User: The target is the mannosyl-glycoprotein endo-beta-N-acetylglucosamidase-like domain-containing protein from Eubacteriales.

Target sequence: METDKPEPAEGIYTPSVQEMIVRACREHDIEPDIPLAIARLETGNFTSAAFTECNNVGGMSVDEVPITYDSLEDGVDAFVGNLARNYFGKGYDDVEKISKKYCPVNAEAWAEAVQELMREENEL

Starting minibinder: SEEIRRYGQRELERIYKRLEKEYPGAEIKAMWRIDEDDPNIIWFWFAIFINGKWFFIRFLMIV

Reply: All structures and effects here come from comparing computed predictions of the complex, and none is measured.

User: With the starting binder as the reference, what does Arg14→Ala/Met31→Leu/Ala47→Glu do?

Reply: Predicted affinity is about the same. Ala14 gives up the salt bridge to target Glu64, while Glu47 gains a hydrogen bond to target Asn106. Leu31 rests against target Pro104 and Val105, as methionine does. Elsewhere, binder Arg58 loses its hydrogen bond to target Tyr102. Gains and losses may cancel, and the reference stays.

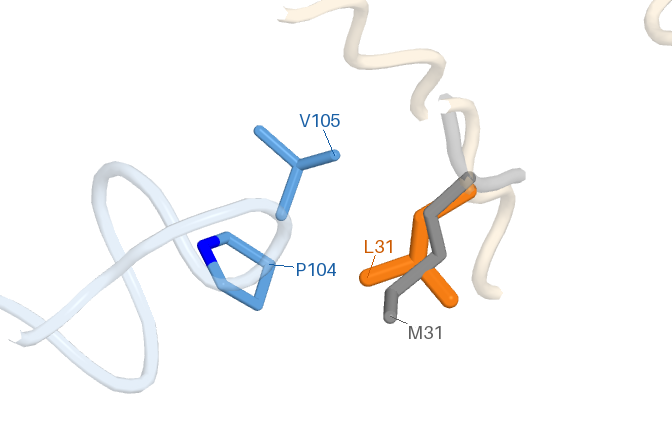
Met31→Leu beside target Pro104 and Val105, with the old side chain gray, the new one orange and target residues blue. Throughout, dashed lines are the polar contacts of just the one model drawn; some don't hold up in repeat predictions, and the text doesn't count them.

User: What about Asp37→Glu?

Reply: By the model, this variant is about as likely to bind, so it is not kept. Either acid in this binder loop pairs with target Lys90, suggesting that the extra length matters little. Neighboring binder Glu36 loses its salt bridge to target Lys101 at no evident cost.

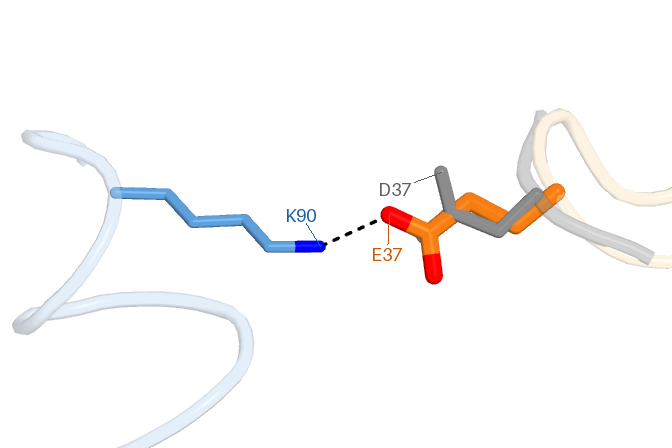
Asp37→Glu with target Lys90.

User: And Lys21→Arg/Arg33→Lys/Ile42→Val?

Reply: Predicted affinity hardly moves, and the reference stands. Binder positions 21 and 42 have no lasting contact with the target before or after. On the first strand, Lys33 only grazes target Pro104, which arginine lies against, while binder Ile62 picks up contacts with target Val62 and Asp63.

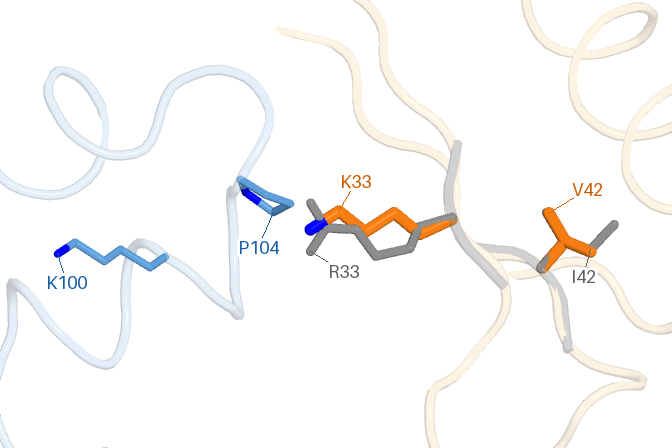
Arg33→Lys/Ile42→Val with target Lys100 and Pro104.

User: How does Arg14→Gln/Arg18→Lys/Trp54→Tyr fare?

Reply: Predicted affinity is much lower, and the variant is dropped. Both arginines on the binder's helix form salt bridges with target Glu64, and neither replacement does. Tyr54 keeps tryptophan's contact with target Ala109 and adds a hydrogen bond to target Asn106. Since an earlier variant tolerates losing Arg14, leaving Glu64 without either arginine is a plausible cause, though the smaller ring at 54 could also contribute.

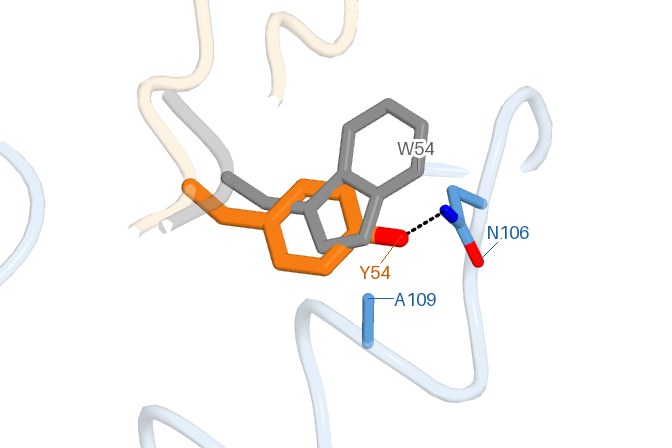
Trp54→Tyr with target Asn106 and Ala109.

User: What happens with Ile15→Val?

Reply: Predicted affinity is higher, and this variant becomes the reference. Isoleucine on the binder's helix presses against target Glu64, whereas the shorter valine scarcely reaches it. Trimming a nonpolar group may give that glutamate more room beside its arginine partners, but no new contact accounts for the gain.

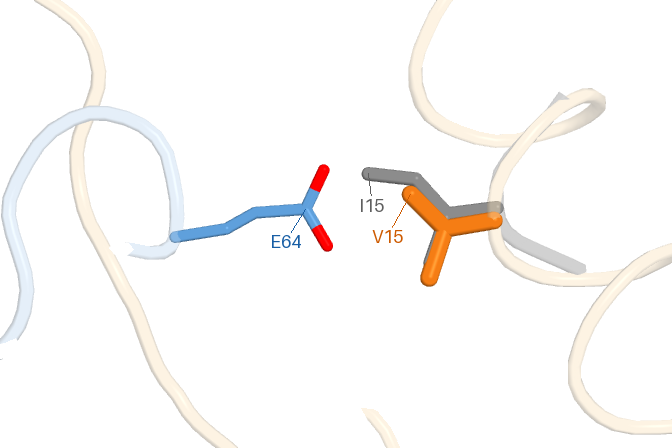
Ile15→Val with target Glu64.

User: What does Leu60→Asp/Ile62→Val do from there?

Reply: The model makes it less likely to bind, so the reference holds. Position 60, on the binder's third strand, keeps its backbone hydrogen bonds to target Ser61 and Asp63, but aspartate loses leucine's nonpolar contact with target Val62. Binder position 62 gives up only a glancing touch. The lost packing, along with a negative charge beside an acidic target loop, is the likelier cause, although neither replacement is tested alone.

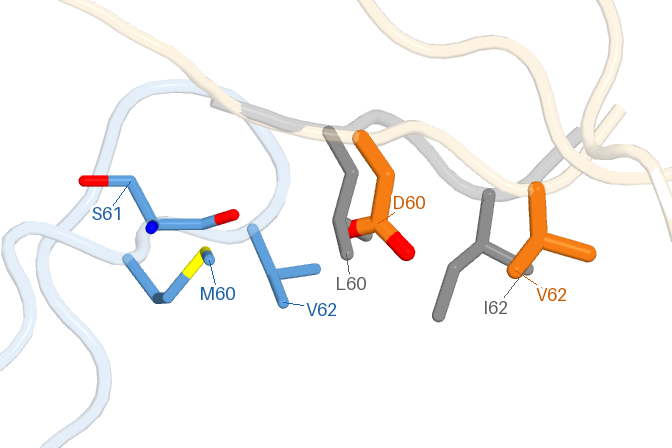
Leu60→Asp/Ile62→Val with target Met60, Ser61 and Val62.

User: And Asp37→Trp/Phe56→Lys/Ile62→Lys?

Reply: This variant is far less likely to bind, by the model, and is discarded. It has no reliable predicted placement, so only the old contacts offer clues. In the reference, binder Phe56 nestles among target Leu41, Cys103, Ala109 and Trp110, a nonpolar pocket where a charged lysine would probably be costly to bury. Tryptophan also cannot reproduce the salt bridge from binder Asp37 to target Lys90. The effects cannot be separated.

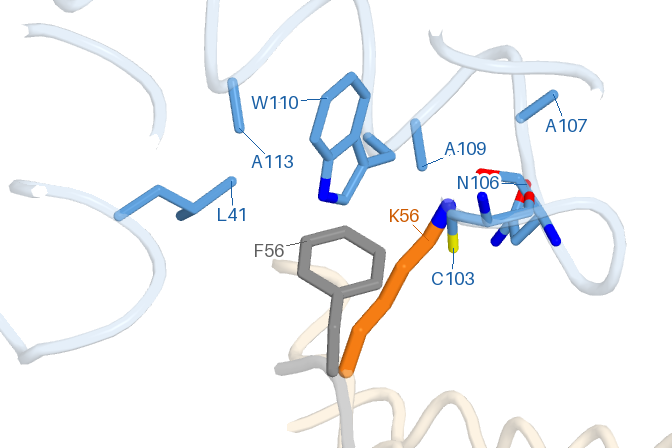
Phe56→Lys, overlaid on the reference pose, with target Leu41, Cys103, Ala109 and Trp110.

User: What about Trp45→Phe?

Reply: Predicted affinity is essentially unchanged, and the reference keeps tryptophan. On the binder's second strand, phenylalanine cannot donate the hydrogen bond that tryptophan makes to the backbone of target Tyr102. It leans on that residue instead and still covers target Pro104 and Val105, so an aromatic face seems sufficient.

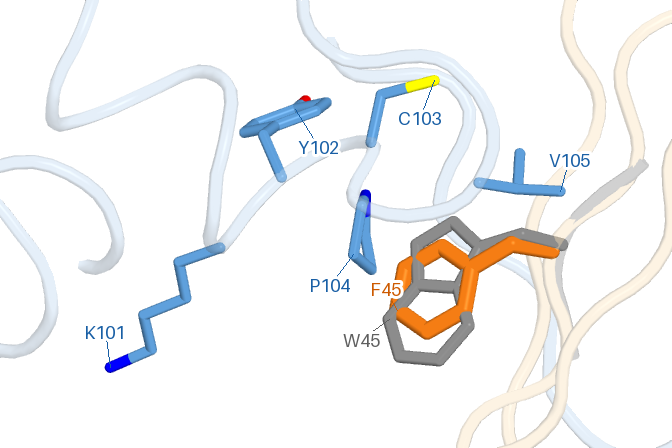
Trp45→Phe with target Tyr102, Pro104 and Val105.

User: How does Lys29→Phe/Arg58→Ile/Phe59→Glu compare?

Reply: It has far lower predicted affinity and is set aside. The model cannot place it with confidence, leaving the new contacts unknown. In the reference, binder Lys29 touches target Asn106, binder Arg58 lies against and hydrogen bonds to target Tyr102, and binder Phe59 meets target Ser61 and Glu64. Glutamate could repel Glu64, and isoleucine lacks arginine's reach and charge, but any of the replacements may contribute.

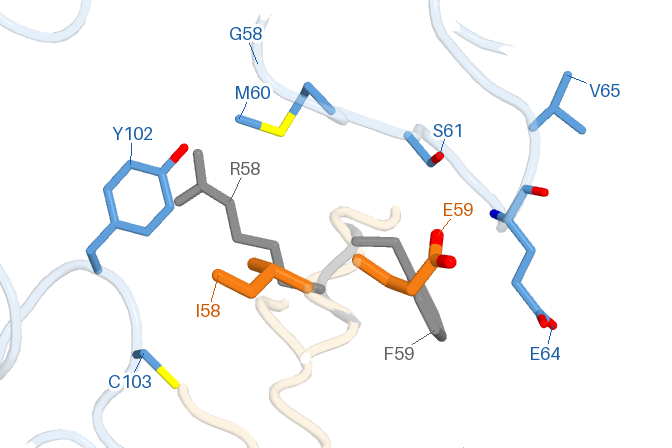
Arg58→Ile/Phe59→Glu, overlaid on the reference pose, with target Ser61, Glu64 and Tyr102.

User: And Met31→Phe/Arg33→Val/Glu36→Trp?

Reply: Binding is much less likely, by the model, and nothing carries forward. Again no trustworthy arrangement emerges. The reference sets binder Met31 against target Pro104 and Val105, and binder Arg33 against the same proline, while binder Glu36 pairs with target Lys101. Bulky rings at 31 and 36 may fit these sites poorly, though that is only an inference.

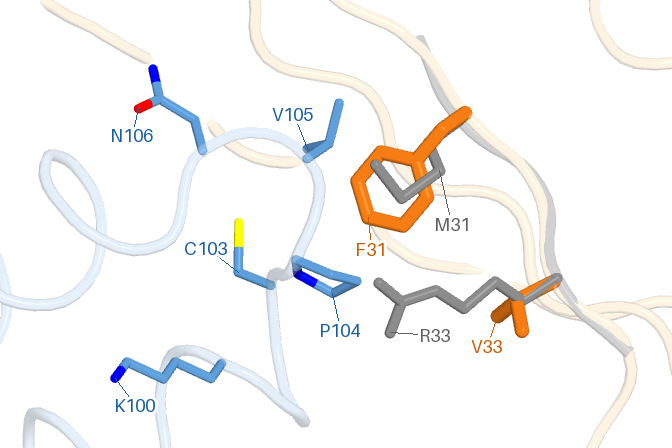
Met31→Phe/Arg33→Val, overlaid on the reference pose, with target Pro104 and Val105.

User: What does Arg58→Leu do alone?

Reply: Predicted affinity is much lower, so arginine stays. Leucine on the third strand contacts target Met60 and Tyr102 but cannot hydrogen bond to the tyrosine. Other variants lose that bond without penalty, so it is unlikely to be the whole explanation. Arginine's length and positive charge may matter more, since it can reach target Glu42, as it does in the Leu60→Asp/Ile62→Val variant.

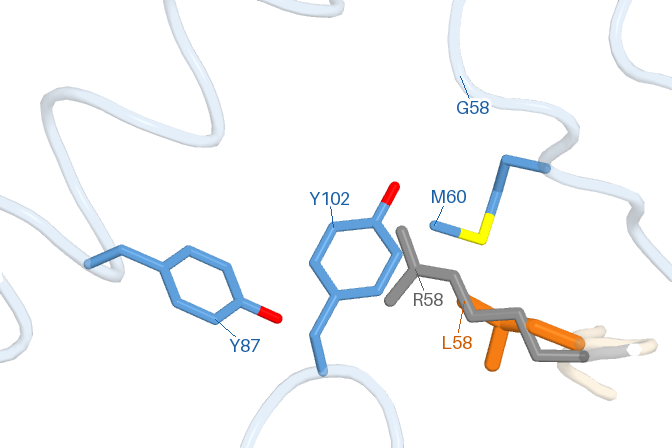
Arg58→Leu with target Met60, Tyr87 and Tyr102.

User: What about Arg33→Trp/Arg58→Trp/Met61→Gln?

Reply: By the model, it is far less likely to bind, and the reference is unchanged. The replaced residues contact target Pro104, Tyr102 and Asp63 respectively, but the new complex is too uncertain to read. The result fits a need for binder Arg58, although the accompanying replacements may add to the damage.

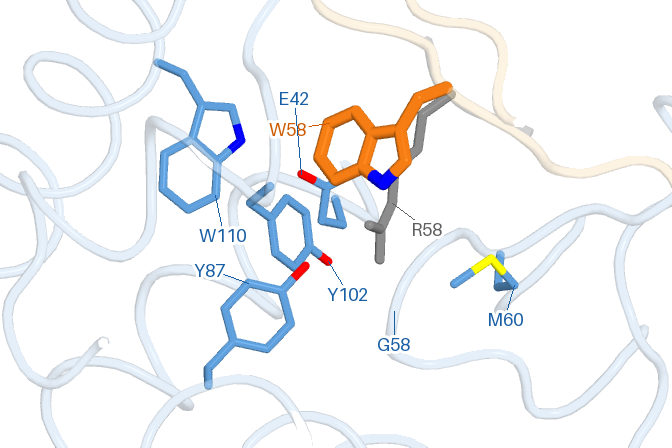
Arg58→Trp, overlaid on the reference pose, with target Glu42, Met60 and Tyr102.

User: And Lys29→Glu/Met61→Ser?

Reply: This variant is more likely to bind, by the model, and both replacements join Val15 in the reference. On the binder's first strand, Glu29 hydrogen bonds to target Asn106, which lysine merely touches. On the third, Ser61 likewise turns methionine's contact with target Asp63 into a hydrogen bond, and binder Phe59 now meets Asp63 too. These polar target residues seem to suit hydrogen-bonding partners, but neither replacement can take the credit alone.

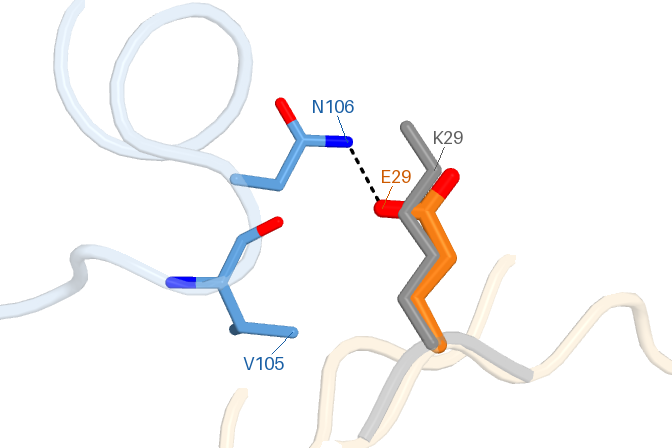
Lys29→Glu with target Val105 and Asn106.

User: What happens with Ala30→Gly?

Reply: There is no real change in predicted affinity, and alanine is retained. Either residue on the binder's first strand only brushes target Val105, so the methyl group appears to add little to the interface.

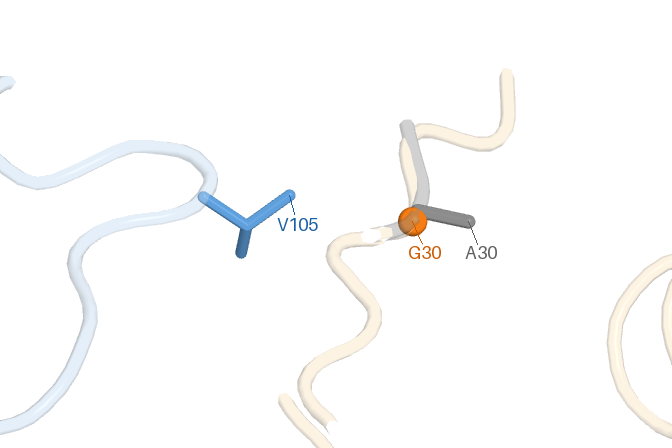
Ala30→Gly with target Val105.

User: How does Trp45→Phe/Phe56→Ala/Leu60→Ile fare?

Reply: Predicted affinity is lower, so the variant is not adopted. Ala56 largely vacates the pocket that phenylalanine fills, keeping just a faint touch on target Cys103. Ile60 preserves leucine's backbone pairing and its contact with target Val62. Phe45 loses the bond to the backbone of target Tyr102 but still covers Pro104 and Val105. Since Trp45→Phe alone is neutral in an earlier variant, the emptied pocket is the likeliest cause, though binder Glu29 and Arg58 also lose hydrogen bonds.

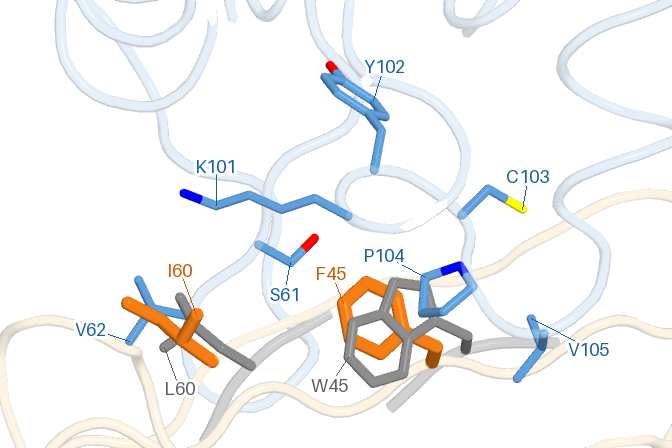
Trp45→Phe/Leu60→Ile with target Ser61, Val62, Tyr102, Pro104 and Val105.

User: And Arg33→Val/Trp45→Phe/Asn51→Asp?

Reply: Predicted affinity is higher, making this the reference. Val33 gives up arginine's contact with target Pro104, and binder loop position 51 has no stable contact either way. Phe45 trades tryptophan's hydrogen bond for packing along target Tyr102 through Val105. Binder Arg58 now forms a salt bridge with target Glu42 and shifts its hydrogen bond to the backbone of Tyr102, while binder Glu36 bonds to target Tyr92. As Phe45 alone brings no gain earlier, the combination may let the interface settle differently.

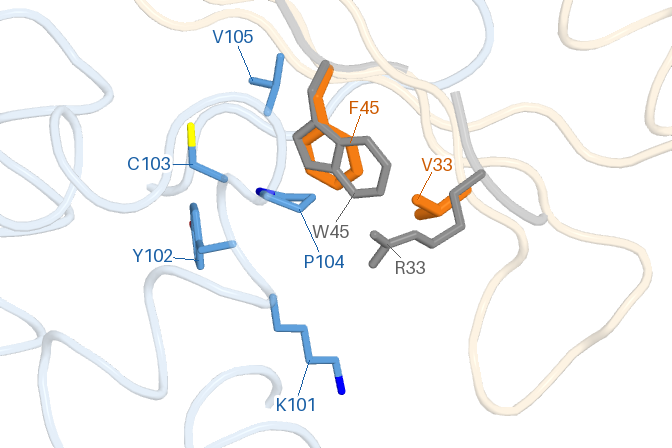
Trp45→Phe/Arg33→Val with target Tyr102, Cys103, Pro104 and Val105.

User: Which design is best overall, and what does this target want from a binder?

Reply: The best is this last reference, carrying Ile15→Val/Lys29→Glu/Arg33→Val/Trp45→Phe/Asn51→Asp/Met61→Ser. Its predicted affinity is far higher than the starting binder's, and its interface is modelled with confidence.

Final sequence: SEEIRRYGQRELERVYKRLEKEYPGAEIEAMWVIDEDDPNIIWFFFAIFIDGKWFFIRFLSIV

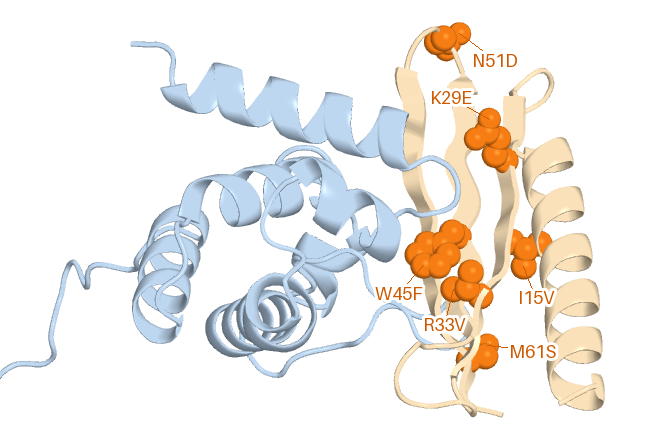
The whole final complex, with the target pale blue, the binder pale orange and side chains that differ from the start as orange spheres.

The predictions favor an interface built around the binder's third strand. There, Phe56 fills the nonpolar pocket by target Leu41 and Trp110, and Arg58 reaches target Glu42 and Tyr102. Binder Leu60 pairs its backbone with target Ser61 and Asp63 while its side chain covers target Val62.

Around that core, they favor an aromatic ring at binder position 45 against target Pro104 and Val105, and hydrogen-bonding side chains at 29 and 61, tested only together, for target Asn106 and Asp63. Facing target Glu64, the preferred helix has arginines at 14 and 18 and a compact valine at 15. Acidic residues at binder positions 36 and 37 complement target Lys90 and Lys101.

The clearest thing to avoid, by the model, is a nonpolar replacement for binder Arg58. Variants with several replacements also argue against a tiny or charged residue at 56, acids at 59 or 60, bulky rings at 31 and 36 together, and removing both arginines that face target Glu64.